How does a protein grip a patch of strands and loops that offers mostly greasy side chains, some exposed backbone and little charge? It has to cover the nonpolar surface closely while finding partners for any polar groups it takes out of water. That is the problem posed by this site on a lipid/polyisoprenoid-binding YceI-like domain-containing protein from Streptomyces. Every structure and binding outcome here comes from computation, and none from measurement.

Target sequence: MTVDGTWAITYQGPTGDKQADLVLSTDGTTMTGTFDGTPIDDGEIHGTEFSYTAKLTSPAKIKVKTTGTVDGDTMSGKVKAAFMTFKFSGKRKAE

Starting binder, a nanobody: QVQLQESGGGLVQAGGSLRLSCAASGNEDDIRNVGWYRQAPGKEREFVAAIEVSGSTEYADSVKGRFTISRDNAKNTVYLQMNSLKPEDTAVYYCASYNFKYWGQGTQVTVSS

Computed backbone of the complex, before any changes:
Amino acid sequence: MTVDGTWAITYQGPTGDKQADLVLSTDGTTMTGTFDGTPIDDGEIHGTEFSYTAKLTSPAKIKVKTTGTVDGDTMSGKVKAAFMTFKFSGKRKAE
Amino acid sequence: QVQLQESGGGLVQAGGSLRLSCAASGNEDDIRNVGWYRQAPGKEREFVAAIEVSGSTEYADSVKGRFTISRDNAKNTVYLQMNSLKPEDTAVYYCASYNFKYWGQGTQVTVSS
Repeated sequence: MTVDGTWAITYQGPTGDKQADLVLSTDGTTMTGTFDGTPIDDGEIHGTEFSYTAKLTSPAKIKVKTTGTVDGDTMSGKVKAAFMTFKFSGKRKAE
Repeated sequence: QVQLQESGGGLVQAGGSLRLSCAASGNEDDIRNVGWYRQAPGKEREFVAAIEVSGSTEYADSVKGRFTISRDNAKNTVYLQMNSLKPEDTAVYYCASYNFKYWGQGTQVTVSS
């Protein structure tokens, strides 16, 4: 319930911070949605902690695992792939 | 200050094997984790395999069971053993350092049917 909606994500990149929209919906512990318009997979939420799998396309096509924590209208966490870790933060977009 | 140099590409028949090398030099933290990526003409560059300095490995689903990544820490060199090659493996193969900060120039692998 509290994570449903659209989030403005800022994440760490090699040439500076990048931005993307994360759209989330939940049904129990199952979480679905899109990252920058691409469907996420294996989304779960337990309390304030969530995880999902996404596919990045730049600078290379790679499957990534995202984990994070929601706190009201903010969230934060990590994106992991190929032994690389990127931090992200997010704010709920007003509707 | 990181340099990555690929070698070992070439032309090979389907079902054959090649071994790619990536020689790395530079800042120790920037060369601890190295990966292989590939780009076929007209396609997006994609992840192939990565290896940590500890020896832990990760593979793309499309190459699991056929490709093996390894490293020689004394030489700062990472290898990609490619077996059971298919025409769809044809691409320029790049090695890259942690967080995509440094990329090699690429080595061509061509698999003929």

Residues are numbered sequentially along each chain, without an antibody numbering scheme. At the start, the binder's framework residues R45 and F47 pair backbone to backbone with target K61. Its CDR1 and CDR2 loops gather around target A82 and F83, while CDR3 meets target P59, M84 and F86. Each round makes substitutions in the binder and compares the result with the best design so far, the incumbent.

Q: What does F100W, in CDR3, do to the starting design?

A: It ranks better and becomes the incumbent. Binder F100 lies against target P59 and M84. Tryptophan keeps that footing and also reaches target I62 and F86, so its larger ring system probably fills a nonpolar space that phenylalanine only partly covers.

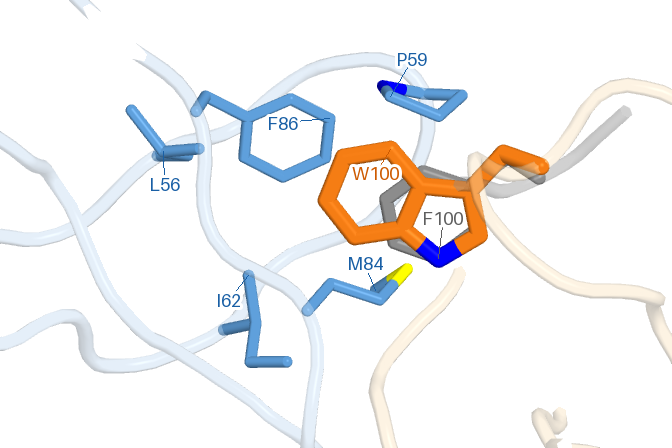
F100W beside target P59, I62, M84 and F86, with the old side chain gray, the new one orange and target residues blue. Only one of the repeated predictions is pictured each time, with dashes for its possible hydrogen bonds; the text goes by what most predictions agree on, which may be fewer bonds.

Q: How does E52Y, in CDR2, fare?

A: It ranks far worse. Binder E52 rests against target F83, where another aromatic ring might seem a natural partner. Yet the variant has no reliable predicted placement on the target, so there are no new contacts to explain the loss.

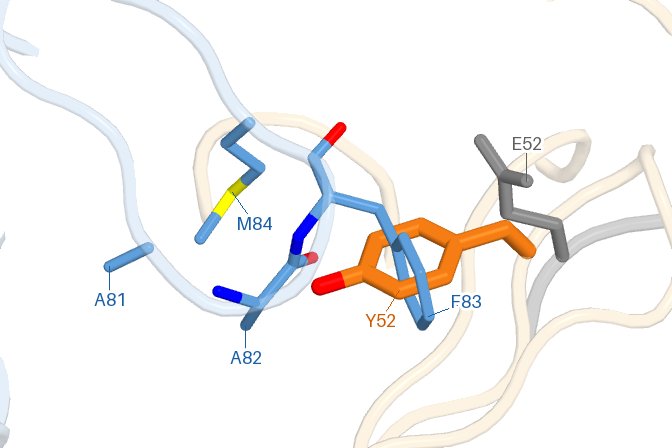
E52Y, laid onto the earlier design's pose, near target A82, F83 and M84.

Q: What comes of A50W/E52S/E58W/W100Y, spanning CDR2 and CDR3?

A: Predicted affinity is much lower, and the binding arrangement becomes uncertain. In the incumbent, binder A50, E52 and E58 all touch target F83, and E58 hydrogen-bonds to the backbone of target A82. Two new tryptophans could crowd that loop, but positions 52 and 100 change too, so the cause cannot be isolated.

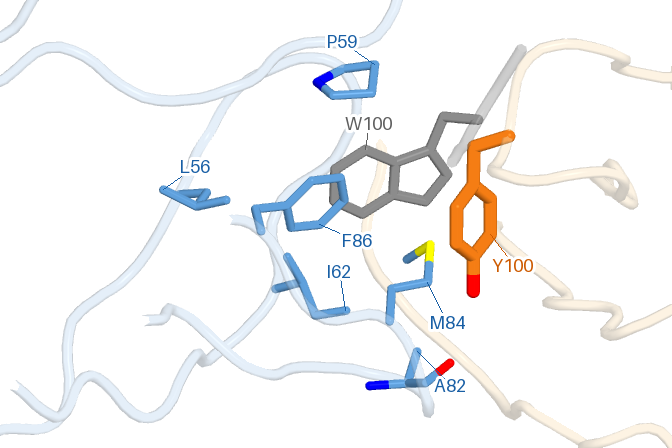
W100Y, laid onto the earlier design's pose, near target P59, I62, M84 and F86.

Q: And E52L on its own?

A: This variant is far inferior by the score, again without a dependable pose. Leucine is close to glutamate in size and nonpolar like target F83, so bulk alone seems an unlikely explanation for the trouble at binder position 52.

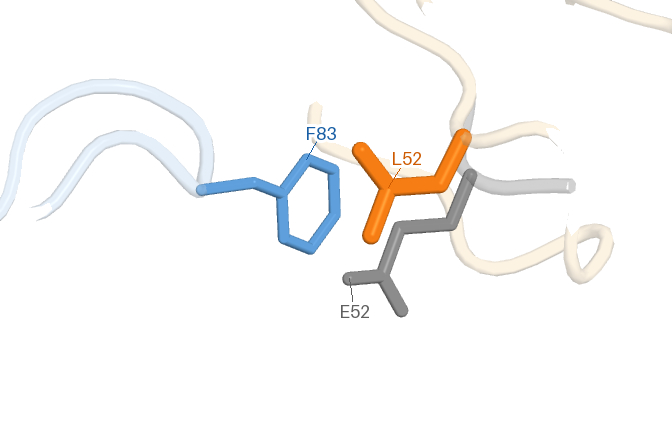
E52L beside target F83.

Q: What happens with A50G/I51L/S56D/E58A, all in CDR2?

A: The design ranks worse. Binder G50 only grazes target F83, as position 51 does before and after. D56 loses steady contact, and A58 keeps touching F83 but gives up the hydrogen bond to target A82.

Elsewhere, binder F47 gains contact with F83 and binder Y98 bonds to the backbone of target T85. However, the binder's N33 and F47 lose their bonds to the target backbone, and its D61 loses a salt bridge to target K63. The thinner polar network may explain the decline, though no single substitution can be blamed.

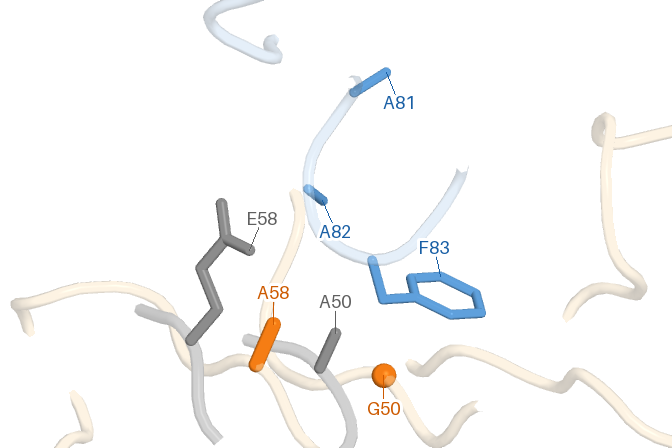
E58A and A50G near target A81, A82 and F83.

Q: What is the effect of W100L?

A: Predicted affinity is far lower. Leucine keeps target P59 and M84 but lets go of I62 and F86, and a new contact between binder E58 and target A82 does not compensate. Being nonpolar is apparently not enough here without reach.

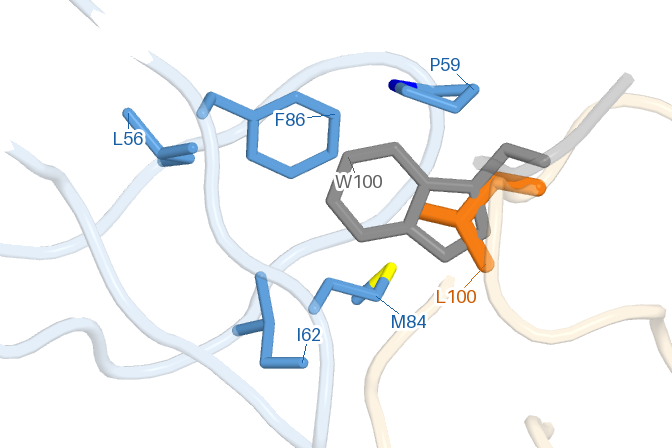
W100L among target P59, I62, M84 and F86.

Q: How does Y98R, in CDR3, compare?

A: It ranks about the same, and the incumbent stays. Binder Y98 leans on target M84, whereas arginine only brushes it. That contact may be worth little, or arginine's long side chain may make up for it in some other way.

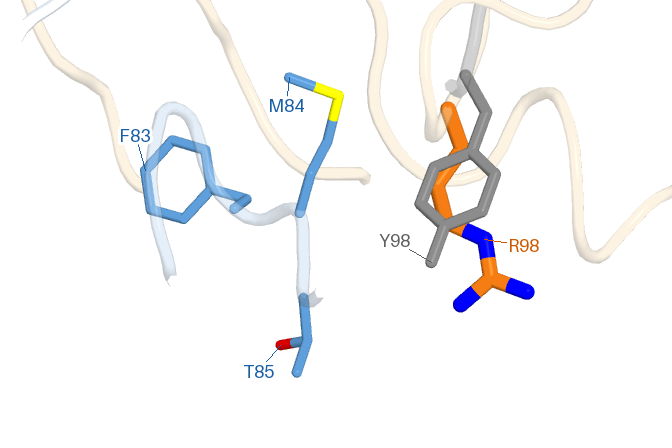
Y98R near target F83, M84 and T85.

Q: What follows from N33A/E52I/E58A/W100F, across all three CDRs?

A: The variant ranks far worse and cannot be placed with confidence. It removes the binder side chains at 33 and 58, where the incumbent hydrogen-bonds to the backbone of target F83 and A82. It also replaces E52 and undoes the gain at 100. Any of these could contribute.

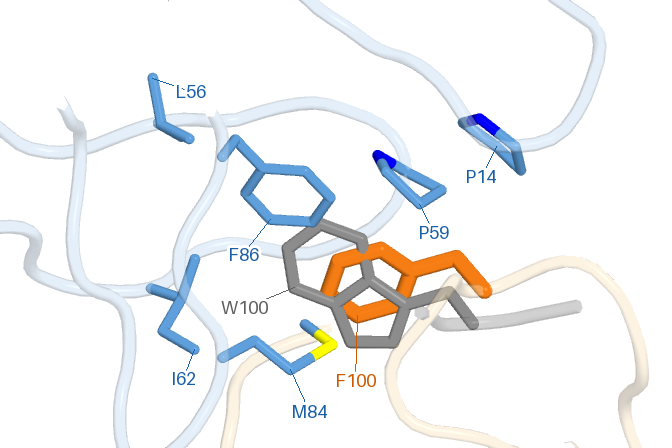
W100F near target P14, P59, I62, M84 and F86.

Q: What does E52I do alone?

A: It is inferior by the score, though less severely than tyrosine or leucine. Isoleucine still touches target F83, but the binder's N33 and E58 lose their backbone partners and its A50 leaves target A82. Glutamate may help organize its neighbours around this loop, which would fit the losses with all three less polar replacements.

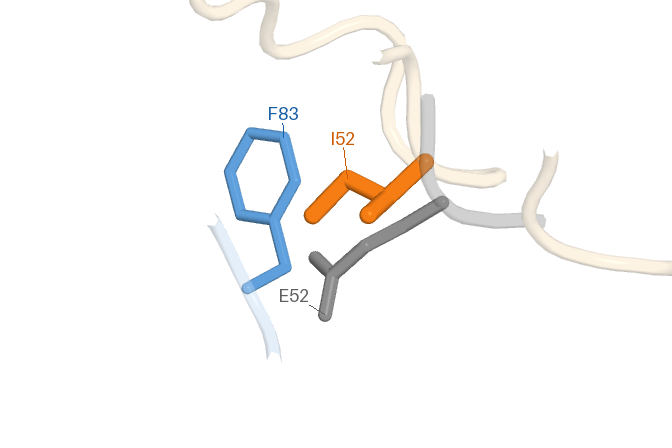
E52I beside target F83.

Q: What about N99K, in CDR3?

A: Predicted affinity is higher, and this design takes over as incumbent. Binder N99 sits against target F86. Lysine keeps that contact and adds a hydrogen bond to the backbone of target T85, plausibly because it combines a long hydrocarbon stem with a polar tip. Binder N33 also gains a bond to the backbone of target A82, and binder W100 extends to target P14. The salt bridge from binder D61 to target K63 disappears, so it seems dispensable.

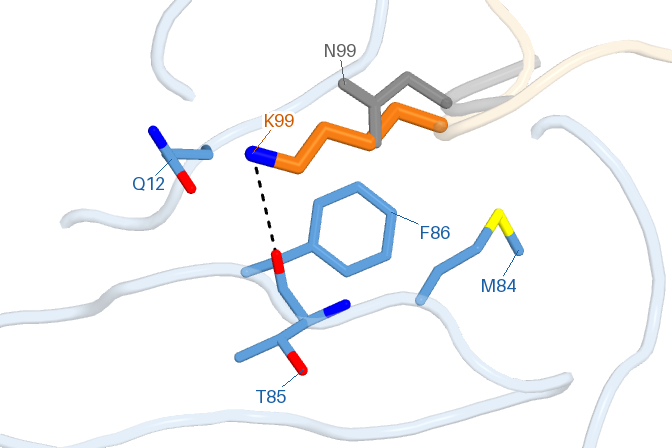
N99K near target Q12, M84, T85 and F86.

Q: How does N33Y, in CDR1, turn out?

A: The score is essentially unchanged, so it is not kept. Binder N33 hydrogen-bonds to the backbone of target A82 and F83. Tyrosine retains the A82 bond and lays its ring against target F83 and M84. Meanwhile binder A50 loses the loop, and binder E58 swaps its bond to A82 for simple contact. Gains and losses appear to cancel.

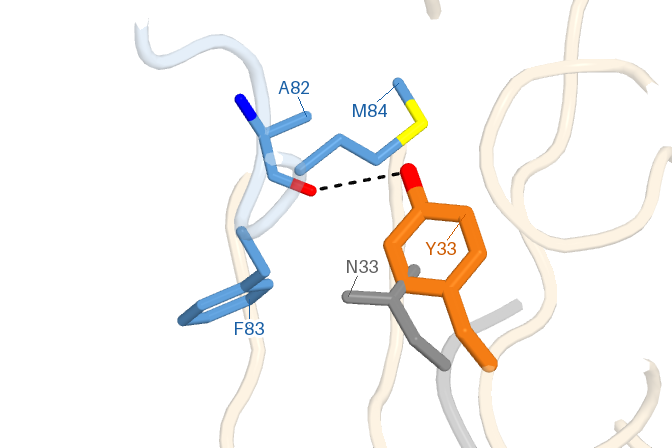
N33Y beside target A82, F83 and M84.

Q: What does W100L do now that K99 is present?

A: It ranks worse, by a smaller margin than before. Leucine again holds only target P59 and M84, giving up P14, I62 and F86. Binder K99 may cushion the loss, but tryptophan is preferred in both settings.

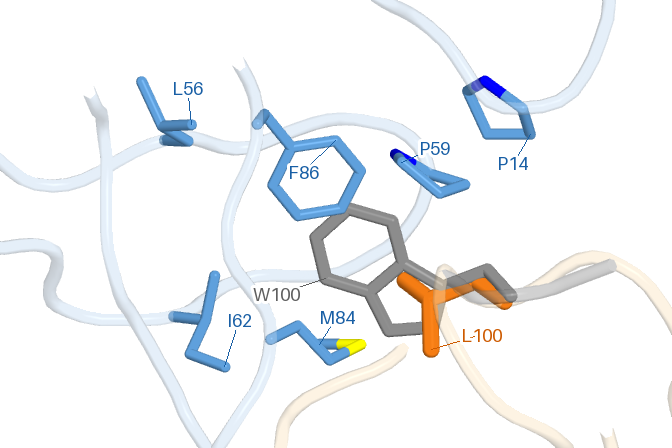
W100L among target P14, P59, I62, M84 and F86.

Q: What results from K99P?

A: It is far inferior by the score. Proline still meets target F86, but the bond to target T85 goes, as does the one from binder N33 to target A82. The D61 salt bridge returns without rescuing the design. Asparagine also lacked those hydrogen bonds, so proline may do additional harm through its rigid ring and missing backbone NH.

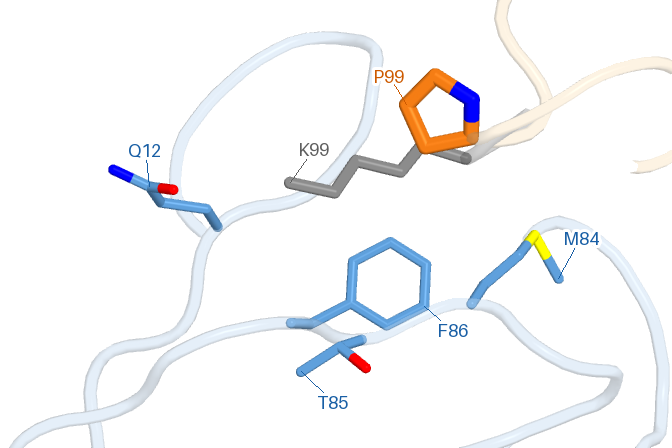
K99P near target Q12, M84, T85 and F86.

Q: How does W100Y perform by itself?

A: Predicted affinity is lower. Tyrosine covers target P14, P59, M84 and F86 but misses I62. Binder Y98 also slips off M84 and binder N33 loses its bond to target A82, while the D61 salt bridge reappears. Only tryptophan reaches I62 among the residues tried here, which may be part of its advantage.

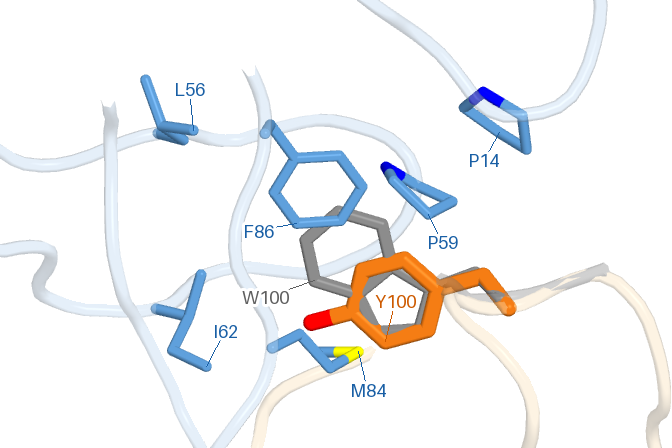
W100Y among target P14, P59, I62, M84 and F86.

Q: What is the outcome of D30L/N33Y/V53S/S56R, in CDR1 and CDR2?

A: The combination is superior by the score, and all four substitutions are carried forward. Binder Y33 bonds to the backbone of target A82 and nestles against A82, F83 and M84. Binder R56 touches F83, as serine did. Positions 30 and 53 have no lasting target contact before or after, while binder A50 leaves the loop and E58 loses its hydrogen bond.

N33Y alone was neutral, so the gain seems to need at least one of its companions. Arginine can interact favorably with an aromatic ring such as F83, but the contacts do not settle the credit.

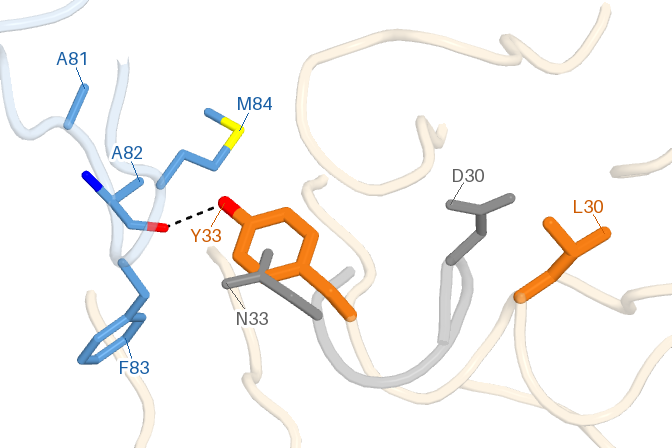
N33Y and D30L, with target A81, A82, F83 and M84.

Q: What does Y98A do to this incumbent?

A: It ranks far worse. Here binder Y98 rests on target M84 and hydrogen-bonds to the backbone of target T85. Alanine loses the bond and scarcely reaches M84, although binder E58 gains contact with target A82. Arginine also made little contact with M84 yet was tolerated in an earlier design. Position 98 may therefore need a substantial side chain more than an aromatic one, though the differing backgrounds leave this uncertain.

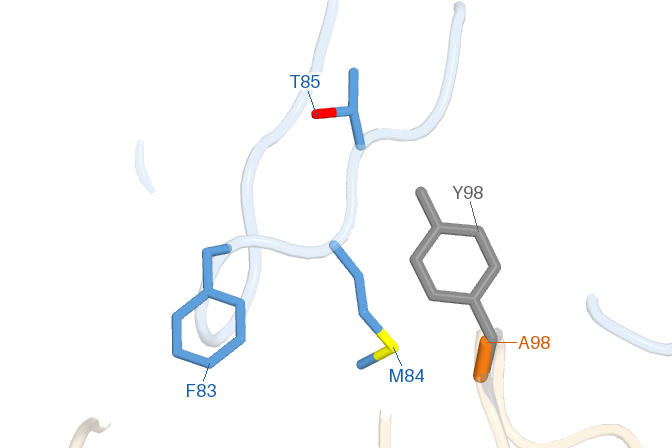
Y98A near target F83, M84 and T85.

Q: How does S53V/Y98G/K99N/W100L fare?

A: Predicted affinity is much lower, with no trustworthy pose. Binder position 53 has no steady contact to lose. The other substitutions shrink the CDR3 side chains that cover target M84 and F86, including K99, which in this incumbent hydrogen-bonds to target Q12 as well as T85. Earlier single substitutions point toward CDR3 as the cause, but the shares cannot be separated.

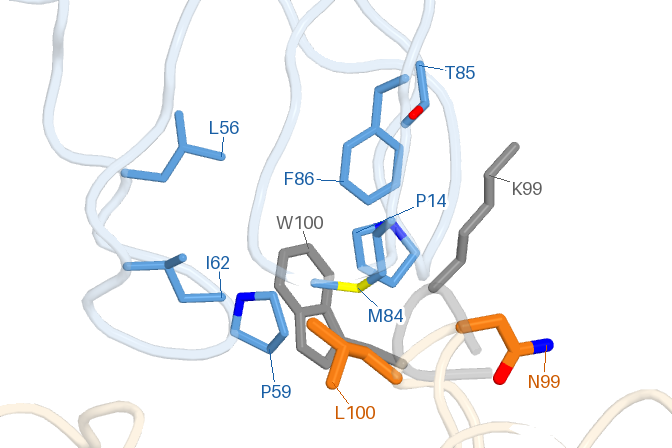
W100L and K99N near target P14, P59, I62, M84, T85 and F86.

Q: What happens with E28I/Y33P/V34I/W100F, in CDR1 and CDR3?

A: The design is inferior by the score and is set aside. Binder positions 28 and 34 make no steady target contact either way. P33 keeps only target F83, losing the A82 hydrogen bond, and F100 gives up target P14 and I62. Binder A50 and E58 recover their earlier hold on the A82–F83 loop, apparently too little to offset those losses.

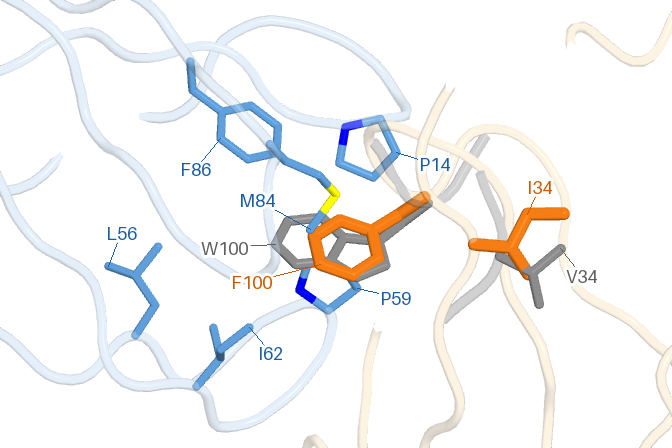
W100F and V34I, with target P14, P59, I62, M84 and F86.

The best design overall is the incumbent from round 15, carrying D30L/N33Y/V53S/S56R/N99K/F100W. It ranks far better than the start, and its interface is predicted with confidence.

Final sequence: QVQLQESGGGLVQAGGSLRLSCAASGNEDLIRYVGWYRQAPGKEREFVAAIESSGRTEYADSVKGRFTISRDNAKNTVYLQMNSLKPEDTAVYYCASYKWKYWGQGTQVTVSS

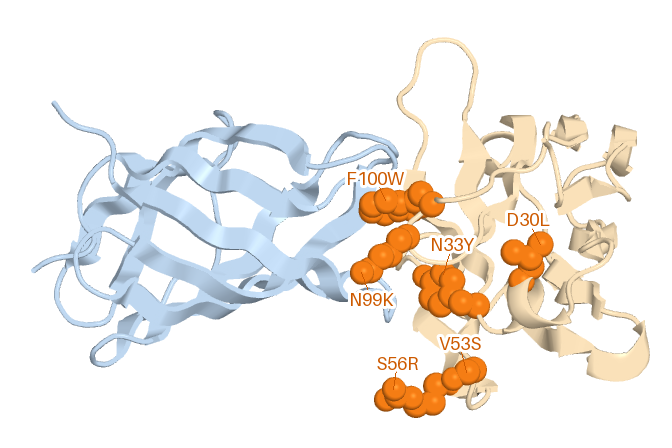
The whole final complex, with the target pale blue, the binder pale orange and side chains that differ from the start as orange spheres.

For this target, the predictions favor a large, flat, nonpolar side chain at binder position 100, where tryptophan spans target P14, P59, I62, M84 and F86. Beside it they favor lysine at 99, lying along target F86 and bonding to T85 and Q12, and a sizeable residue such as tyrosine at 98.

Around target A82 and F83, they favor keeping binder E52 and a hydrogen-bonding residue at 33, either asparagine or tyrosine. L30, S53 and R56 are supported only as a group with Y33. The binder's framework residues Y37, E44, R45, F47 and W103 hold the stretch from target T57 to I62, including backbone pairing with K61, though no substitution tests them.

The predictions argue against smaller side chains at 100, alanine at 98, proline at 99, and aromatic or greasy replacements at 52, even with a target phenylalanine next door.